The target was a lipocalin-like domain-containing protein from Alphaproteobacteria.

Target sequence: MTGTSAFSRDSDLTGLWSGEYWYGAGAPVPFSAHIVDNLGTITGTTLEPNTFAHPGLIELSADISGTRGELSVRFNKLYHPAPGVHRDPIVYSGTVDSQFTMIDGDWRFQNGFSGRFVLVRVSRGAAAVEDKSAVVLETRY

Starting minibinder sequence: MINITYDEILEFLEEVKPELIELAKEYPEDEPQPSFVEIDDFYVVFVVFRYDGDIWVSAYVFPKEIAELEDLDYDEIIDPPGLSPIPILIKLKE

Structure prediction before any mutation:
């Protein structure tokens, strides 16, 4: 049974998200995610400041791919190749709040190194992505 | 499973910071050099180098079974399967 008639914009993850990831009590790393949620199939991209790779890099980007259940999400984050950037995917597993405005969970490498993340929705829909690009300049400066 | 805290890593960094600064000064700009801290079943590897007038350090955690670290260069330290960077890229201060 498809629930497409009950599906609303508030019931998926499509849009621009802003959040942080961290390990223990360490300083959180901010990142943004542009997510496309096509009936629970998750794709997208992330952008973050460089906090671990070659210092000549200003920002790091990654692709995400995964799935969403009712209020759960699991995706792989794979950084684009760059000097000093690891090549293993990182598994993000999280819980979505009932209003689809916040994702909270953990990230994990295959060797067990792990931490936490949170994402908060900035805007919804594919059209908002183009507006977010312009707005991002305002929020960064 | 790697069992070390972020605060423990920072404590190790403070202990070896003078050595890291001296190591970075011995090599040309932008030539990363590893420095190893052996802990039980894994290493914390500090990678230090000079760039743009500053001394920078990043850190990685390795299980011992995947690395003979003295034989690895920068790319091999940060690129082996299973390598886990700690999100640390710090400008060292004296």
């Amino acid at each position: 049974m498809t629930g497409t008639s009950a599906f609303s914009r508030d019931s998926d993850l499509t849009g621009l998200w802003s959040g942080e990831y961290w390990y223990g009590a360490g300083a959180p790393v901010p990142f943004s995610a542009h997510i496309v949620d096509n009936l629970g199939t998750i794709t997208g991209t992330t952008l973050e400041p460089n906090t671990f790779a070659h210092p000549g890099l200003i920002e790091l980007s990654a692709d995400i791919s995964g799935t969403r259940g009712e209020l759960s999400v699991r995706f792989n984050k794979l950084y684009h190749p760059a000097p000093g950037v690891h090549r293993d995917p990182i598994v993000y597993s999280g819980t979505v709040d009932s209003q689809f405005t916040m994702i909270d969970g953990d990230w994990r490498f295959q060797n067990g190194f792990s931490g936490r993340f949170v994402l908060v929705r900035v805007s919804r829909g594919a059209a908002a992505v183009e507006d977010k690009s312009a707005v991002v300049l305002e929020t960064r400066y | 499973m790697i069992n070390i805290t972020y605060d423990e890593i920072l404590e190790f960094l403070e202990e070896v910071k003078p050595e890291l600064i001296e190591l970075a000064k011995e090599y040309p700009e932008d030539e990363p050099q590893p420095s190893f801290v052996e802990i039980d079943d894994f290493y914390v590897v500090f990678v230090v180098f000079r760039y743009d007038g500053d001394i920078w350090v990043s850190a990685y955690v390795f299980p011992k079974e995947i690395a003979e670290l003295e034989d690895l260069d920068y790319d091999e330290i940060i690129d082996p399967p299973g390598l886990s960077p700690i999100p640390i890229l710090i400008k060292l201060k004296e």

Every structure and every effect on binding described here was computed, and none was measured.

The first step evaluated p.Asp7Gly, and the resulting binder was predicted to be about as tight as the starting design. Binder Asp7, in the first helix, had only grazed target Ala25, and glycine made no lasting contact. Binder Tyr6 also lost its packing against target Tyr23, at no evident cost. The aspartate seemed to contribute little, and the starting design remained the parent sequence, the best so far and the basis for the next mutation.

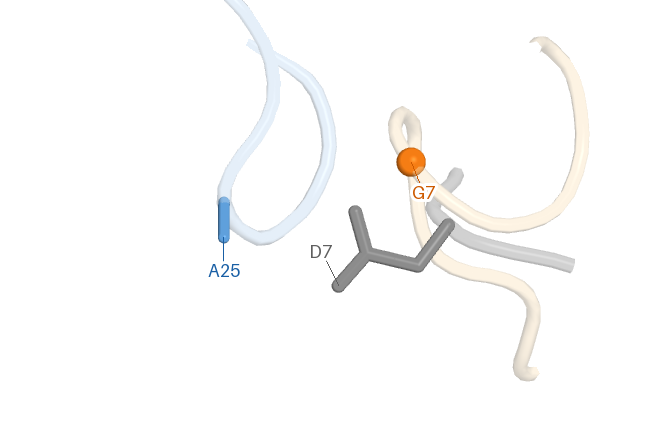
Binder p.Asp7Gly is shown beside target Ala25, with the old side chain gray, the new one orange and the target blue. Dashes in these pictures mark polar contacts in a single prediction; the text goes by what most predictions agree on, which may be fewer bonds.

With p.Ser84Gly in the binder, predicted binding was on par with the parent sequence, which was retained. This loop serine had rested against target Phe109 and Phe113 and hydrogen-bonded to target Asn111, whereas glycine only brushed target Asp88 and Asn111. The serine's contacts looked useful but were apparently dispensable.

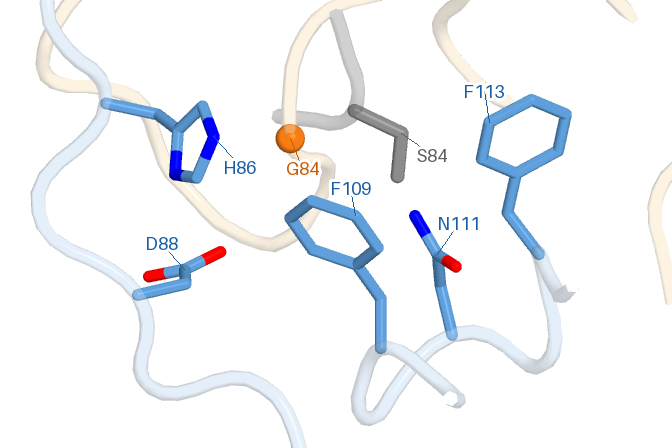
Binder p.Ser84Gly is shown with target His86, Asp88, Phe109, Asn111 and Phe113.

The next change was p.Asp79Glu, and the modelled hold on the target became tighter. In the binder's second helix, Asp79 had packed against target Arg87 and formed a salt bridge with it. Glutamate kept only the salt bridge. Its extra methylene may have let the carboxylate meet the positive charge at a better angle. This variant became the parent sequence.

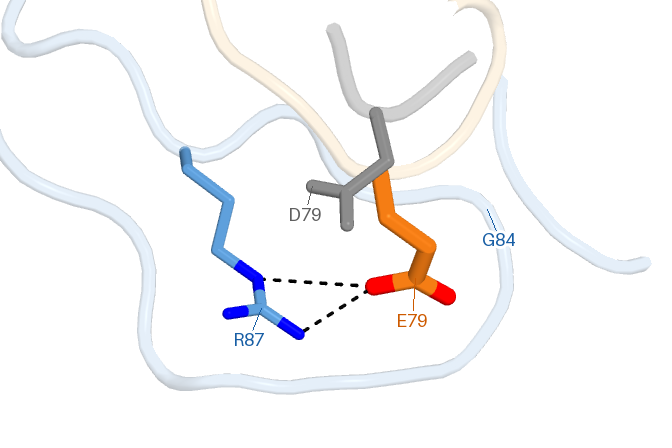
Binder p.Asp79Glu is shown with target Gly84 and Arg87.

For p.Leu89Gly, computed affinity declined from that of the parent sequence. Binder Leu89, in a loop, had shared a main-chain hydrogen bond with target Thr51 while its side chain lay against target Pro55. Glycine preserved the bond but lost the packing, which suggested that nonpolar contact with the proline ring mattered. Leucine stayed.

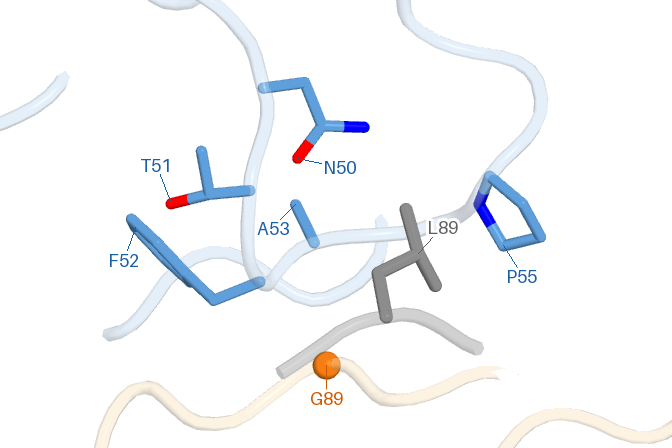
Binder p.Leu89Gly is shown with target Asn50, Thr51, Phe52, Ala53 and Pro55.

Binding was next examined for p.Phe49Met, and the prediction was a loss relative to the parent sequence. From the binder's second strand, methionine touched target His54 and Pro55 just as phenylalanine had. However, the binder settled differently, and its Ser84 lost the hydrogen bond to target Asn111. A flexible chain may have braced this patch less well than the ring, and the mutation was dropped.

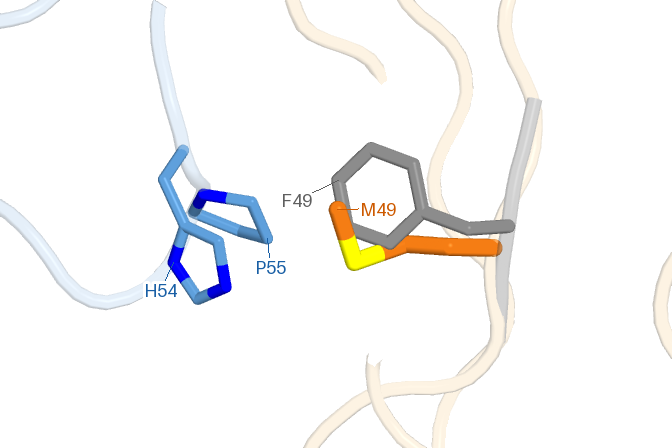
Binder p.Phe49Met is shown with target His54 and Pro55.

When p.Leu89Phe was evaluated, the binder was predicted to be far looser than the parent sequence. Leucine had bonded through its backbone to target Thr51 and packed against target Pro55, but the variant could not be placed reliably, so its contacts were unknown. The aromatic ring may have been too bulky for the space, and it was not kept.

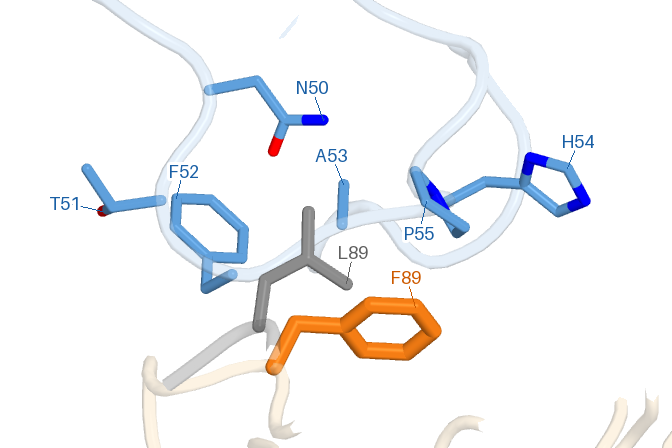
Binder p.Leu89Phe is shown with the target stretch from Asn50 to Pro55.

Putting p.Gly82Asn in the binder gave poorer predicted binding than the parent sequence. The backbone of this loop glycine had hydrogen-bonded to target Asp88 and Asn111, while asparagine merely skimmed Asp88. The binder moved, bringing its Pro80 against target Gly84, Val85 and His86 but breaking the bonds from binder Ser84 to target Asn111 and from binder Leu89 to target Thr51. The new packing apparently did not repay those losses, and the mutation was set aside.

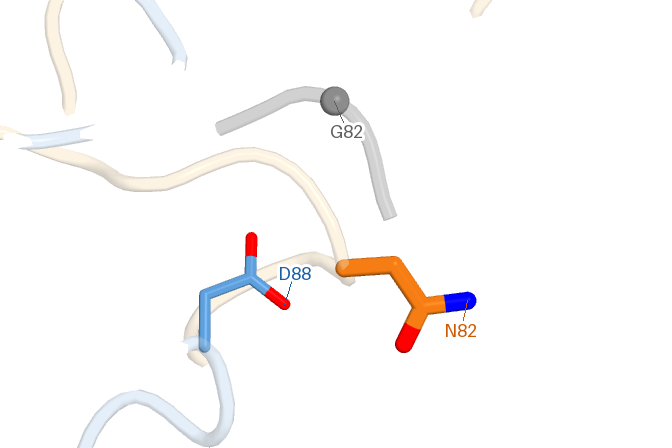
Binder p.Gly82Asn is shown near target Asp88, with the old binder laid onto the new pose.

The change to p.Leu89Val loosened the modelled hold on the target. No dependable arrangement emerged to compare with leucine's contacts at target Thr51 and Pro55. Valine is also hydrophobic, but it is shorter and branches closer to the backbone, so reach and shape probably mattered here. The parent sequence stood.

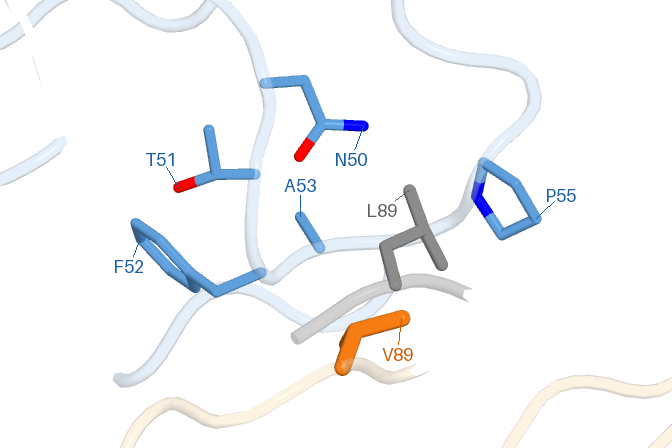
Binder p.Leu89Val is shown with target Asn50, Thr51, Phe52, Ala53 and Pro55.

For p.Phe49Leu/p.Tyr51Phe/p.Leu89Met, computed affinity fell below that of the parent sequence. Binder Leu49 only grazed target His54, where phenylalanine had packed against His54 and Pro55. Binder Phe51 kept the tyrosine's contacts with target His54, Pro55 and Gly56, while binder Met89 traded target Thr51 and Pro55 for Phe52 and Ala53. The binder shifted, and its Pro80 met target Gly84, but its Tyr6, Asp30 and Ser84 lost interactions with target Gly26, His54 and Asn111, respectively. No single mutation could be blamed, and the combination was discarded.

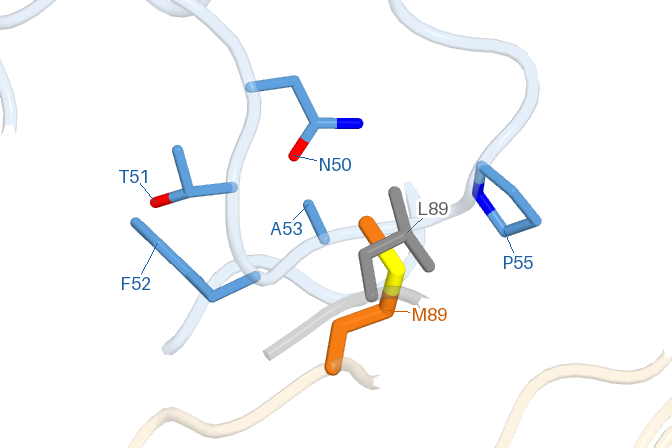
Binder p.Leu89Met is shown with target Asn50, Thr51, Phe52, Ala53 and Pro55.

Binding was then examined for p.Pro87Ala, and the result was a large predicted loss. Binder Pro87 had sat against target Val29, and the alanine variant had no trustworthy placement. Proline restricts its own backbone, so it may have held the binder's loop in shape as well as supplying a nonpolar contact. It remained in the parent sequence.

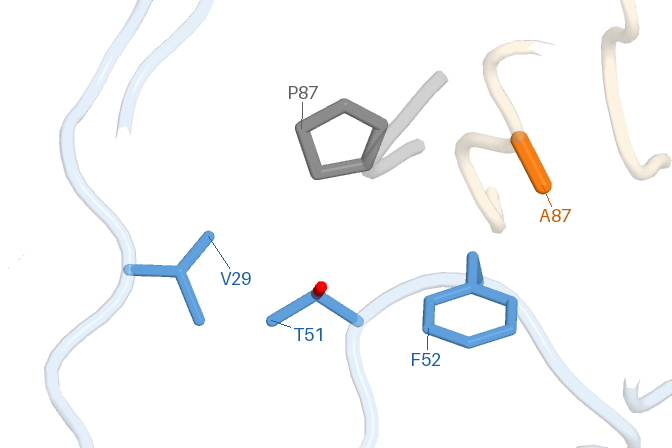
Binder p.Pro87Ala is shown with target Val29, Thr51 and Phe52, with the variant laid onto the earlier design's pose.

The next step evaluated p.Ile86Trp, which was predicted to bind more loosely than the parent sequence. This loop isoleucine had lightly touched target Thr51, Phe52 and Phe113. Tryptophan packed against Phe113, but the binder was displaced. Its Pro80 gained target Gly84, its Tyr6 left target Gly26, and its Ser84 lost the bond to target Asn111. A fuller local contact seemed to come at the expense of the overall fit, so isoleucine stayed.

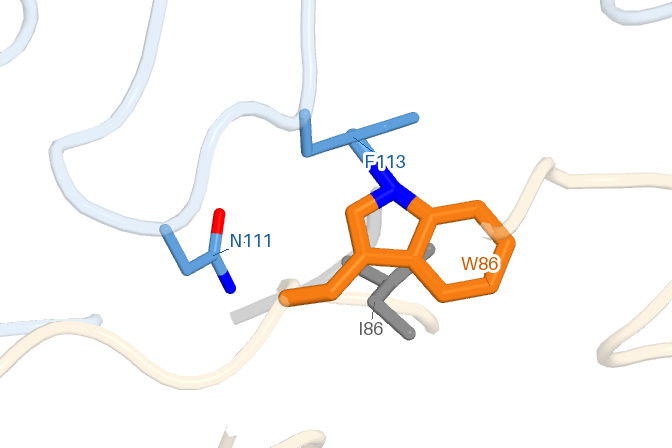
Binder p.Ile86Trp is shown with target Asn111 and Phe113, with the old binder laid onto the new pose.

With p.Phe49Leu alone in the binder, predicted binding was better than for the parent sequence. Leucine kept the packing against target Pro55 and gave up that against target His54. A compact, branched side chain may have fitted the proline better than either the larger phenylalanine or the flexible methionine. The earlier triple variant had therefore probably suffered from its other mutations or from their combination. Leu49 was carried forward.

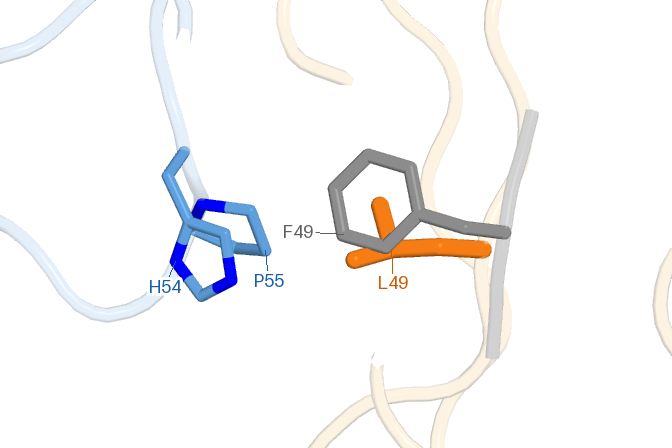
Binder p.Phe49Leu is shown with target His54 and Pro55.

The next change was p.Pro87Ile, and the modelled hold became far looser. In the new parent sequence, binder Pro87 lay against target Tyr23 and Val29, whereas isoleucine met target Phe52 in an altered pose. Binder Ile2 and Pro63 lost their packing with target Phe113 and Asn111, respectively, and binder Tyr60 lost its hydrogen bond to the backbone of target Gly84. Neither a small nor a larger nonpolar residue had replaced proline, which pointed to the ring itself. Proline was kept.

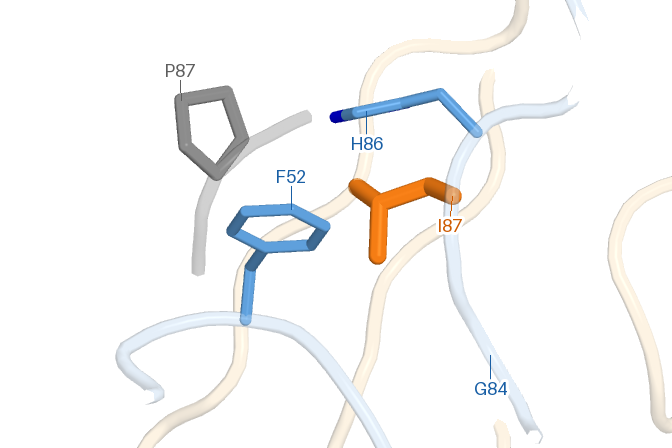
Binder p.Pro87Ile is shown with target Phe52, Gly84 and His86, with the old binder laid onto the new pose.

For p.Ile86Trp, now alongside binder Leu49, computed affinity declined again. Here isoleucine had packed against target Tyr23, while tryptophan made only glancing contact with target Tyr23, Gly26, Thr51 and Phe52. Binder Ile78 reached target Gly84, and the backbone of binder Pro85 bonded to target Tyr23, but binder Pro63 and Ser84 lost interactions with target Asn111. The large indole seemed a poor fit in either background and was again dropped.

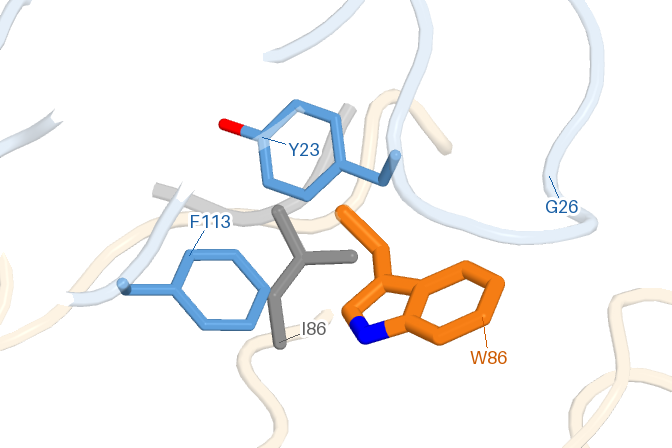
Binder p.Ile86Trp is shown with target Tyr23, Gly26 and Phe113.

When binding was examined for p.Pro85Leu, the prediction was a loss relative to the parent sequence. This loop proline had nestled among target Phe52, His86 and Phe109, and leucine retained only His86. As the binder moved, its Pro80, Ile86 and Pro87 picked up target Gly84, Phe113 and Phe52, respectively. Hydrogen bonds were lost from binder Tyr60 to target Gly84 and from binder Gly82 to target Asp88 and Asn111. Proline rings often sit well against aromatic faces, a plausible reason why Pro85 prevailed.

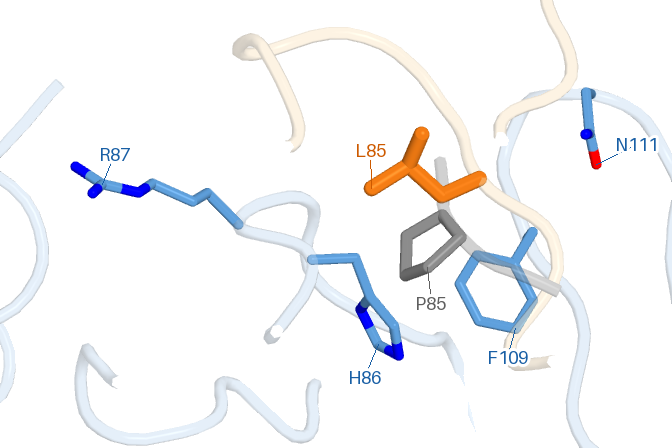
Binder p.Pro85Leu is shown with target His86, Arg87, Phe109 and Asn111, with the old binder laid onto the new pose.

Evaluating p.Leu49His gave a binder predicted to be about as tight as the parent sequence. Histidine touched target His54 as well as Pro55, and binder Ile78 and Leu89 gained packing with target Gly84 and Asn50, respectively. The added contacts brought no clear benefit, so leucine stayed. The position seemed to accept a compact side chain even when it was polar.

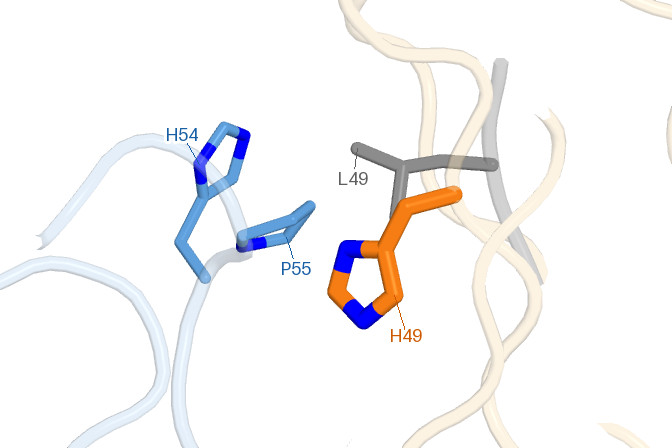
Binder p.Leu49His is shown with target His54 and Pro55.

With p.Pro80Leu in the binder, predicted binding was far better than for the parent sequence. Both residues at this loop position only brushed target Asp88, so their own contacts did not explain the gain. Nearby, binder Ile78 gained packing against target Gly84 and Val85. Releasing the proline's constraint may have let the end of the binder's second helix settle closer. This variant became the parent sequence.

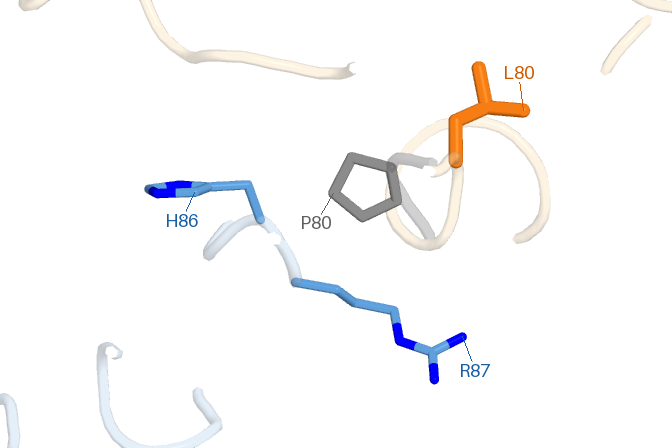
Binder p.Pro80Leu is shown with target His86 and Arg87.

The next change was p.Val61Leu/p.Gly82Tyr/p.Ile90Arg, and the modelled hold grew tighter. In the binder's third strand, Val61 had scarcely reached target Asn111 and Phe113, whereas leucine bonded through its backbone to Asn111 and packed against Phe113. Binder Tyr82 preserved glycine's backbone bonds to target Asp88 and Asn111, as asparagine had not. It also hydrogen-bonded to target Gln110 and lay against Gln110 and Asn111. Binder position 90 had no persistent contact before or after, while binder Leu89 gained packing with target Phe52. The benefit could not be assigned to any one mutation, and all three were carried forward.

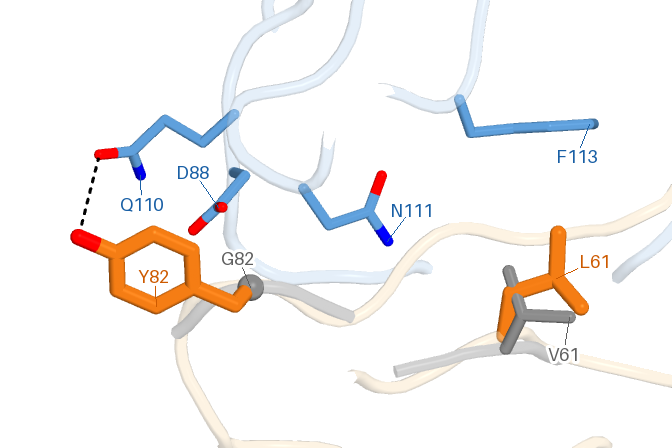
Binder p.Gly82Tyr/p.Val61Leu is shown with target Asp88, Gln110, Asn111 and Phe113.

The best design overall carried p.Phe49Leu/p.Val61Leu/p.Asp79Glu/p.Pro80Leu/p.Gly82Tyr/p.Ile90Arg. It was predicted to bind far better than the starting design, with a confidently modelled interface.

Final binder sequence: MINITYDEILEFLEEVKPELIELAKEYPEDEPQPSFVEIDDFYVVFVVLRYDGDIWVSAYLFPKEIAELEDLDYDEIIELPYLSPIPILRKLKE

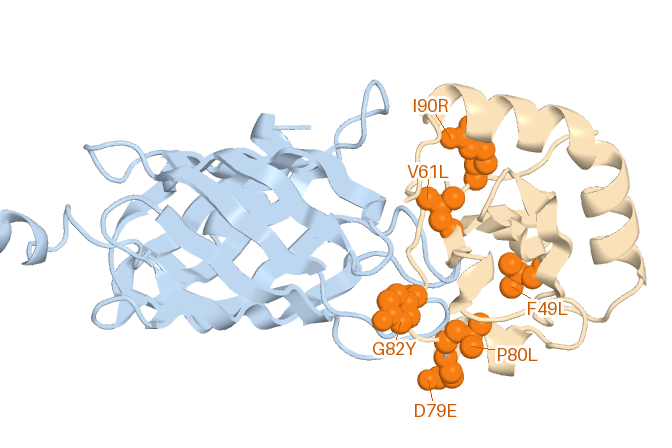
The whole final complex is shown with the target pale blue, the binder pale orange and the side chains that differ from the start as orange spheres.

Taken together, the predictions favored a binder whose loop matched the target's aromatic and nonpolar surface. That meant proline at binder position 85 against target Phe52, His86 and Phe109, and proline at binder position 87 against target Val29. At binder position 89 they favored leucine, with its backbone bonded to target Thr51 and its side chain against target Phe52 and Pro55. Target Pro55 was also covered by binder Tyr51 and Trp56 and by binder position 49, where leucine or histidine did best.

Near target Arg87, the predictions preferred binder Glu79 and especially Leu80, although in the final model Glu79 met the arginine through a backbone hydrogen bond instead of the salt bridge. Binder Leu61 and Tyr82 engaged the target around Asn111, but they were supported only as a set with binder Arg90. The binder's Asp7 and Ser84 side chains appeared expendable. The predictions argued against replacing binder Pro85, Pro87 or Leu89, and against giving the binder Met49, Asn82 or Trp86. New contacts were generally not favored when they came with a displaced binder and broken hydrogen bonds elsewhere.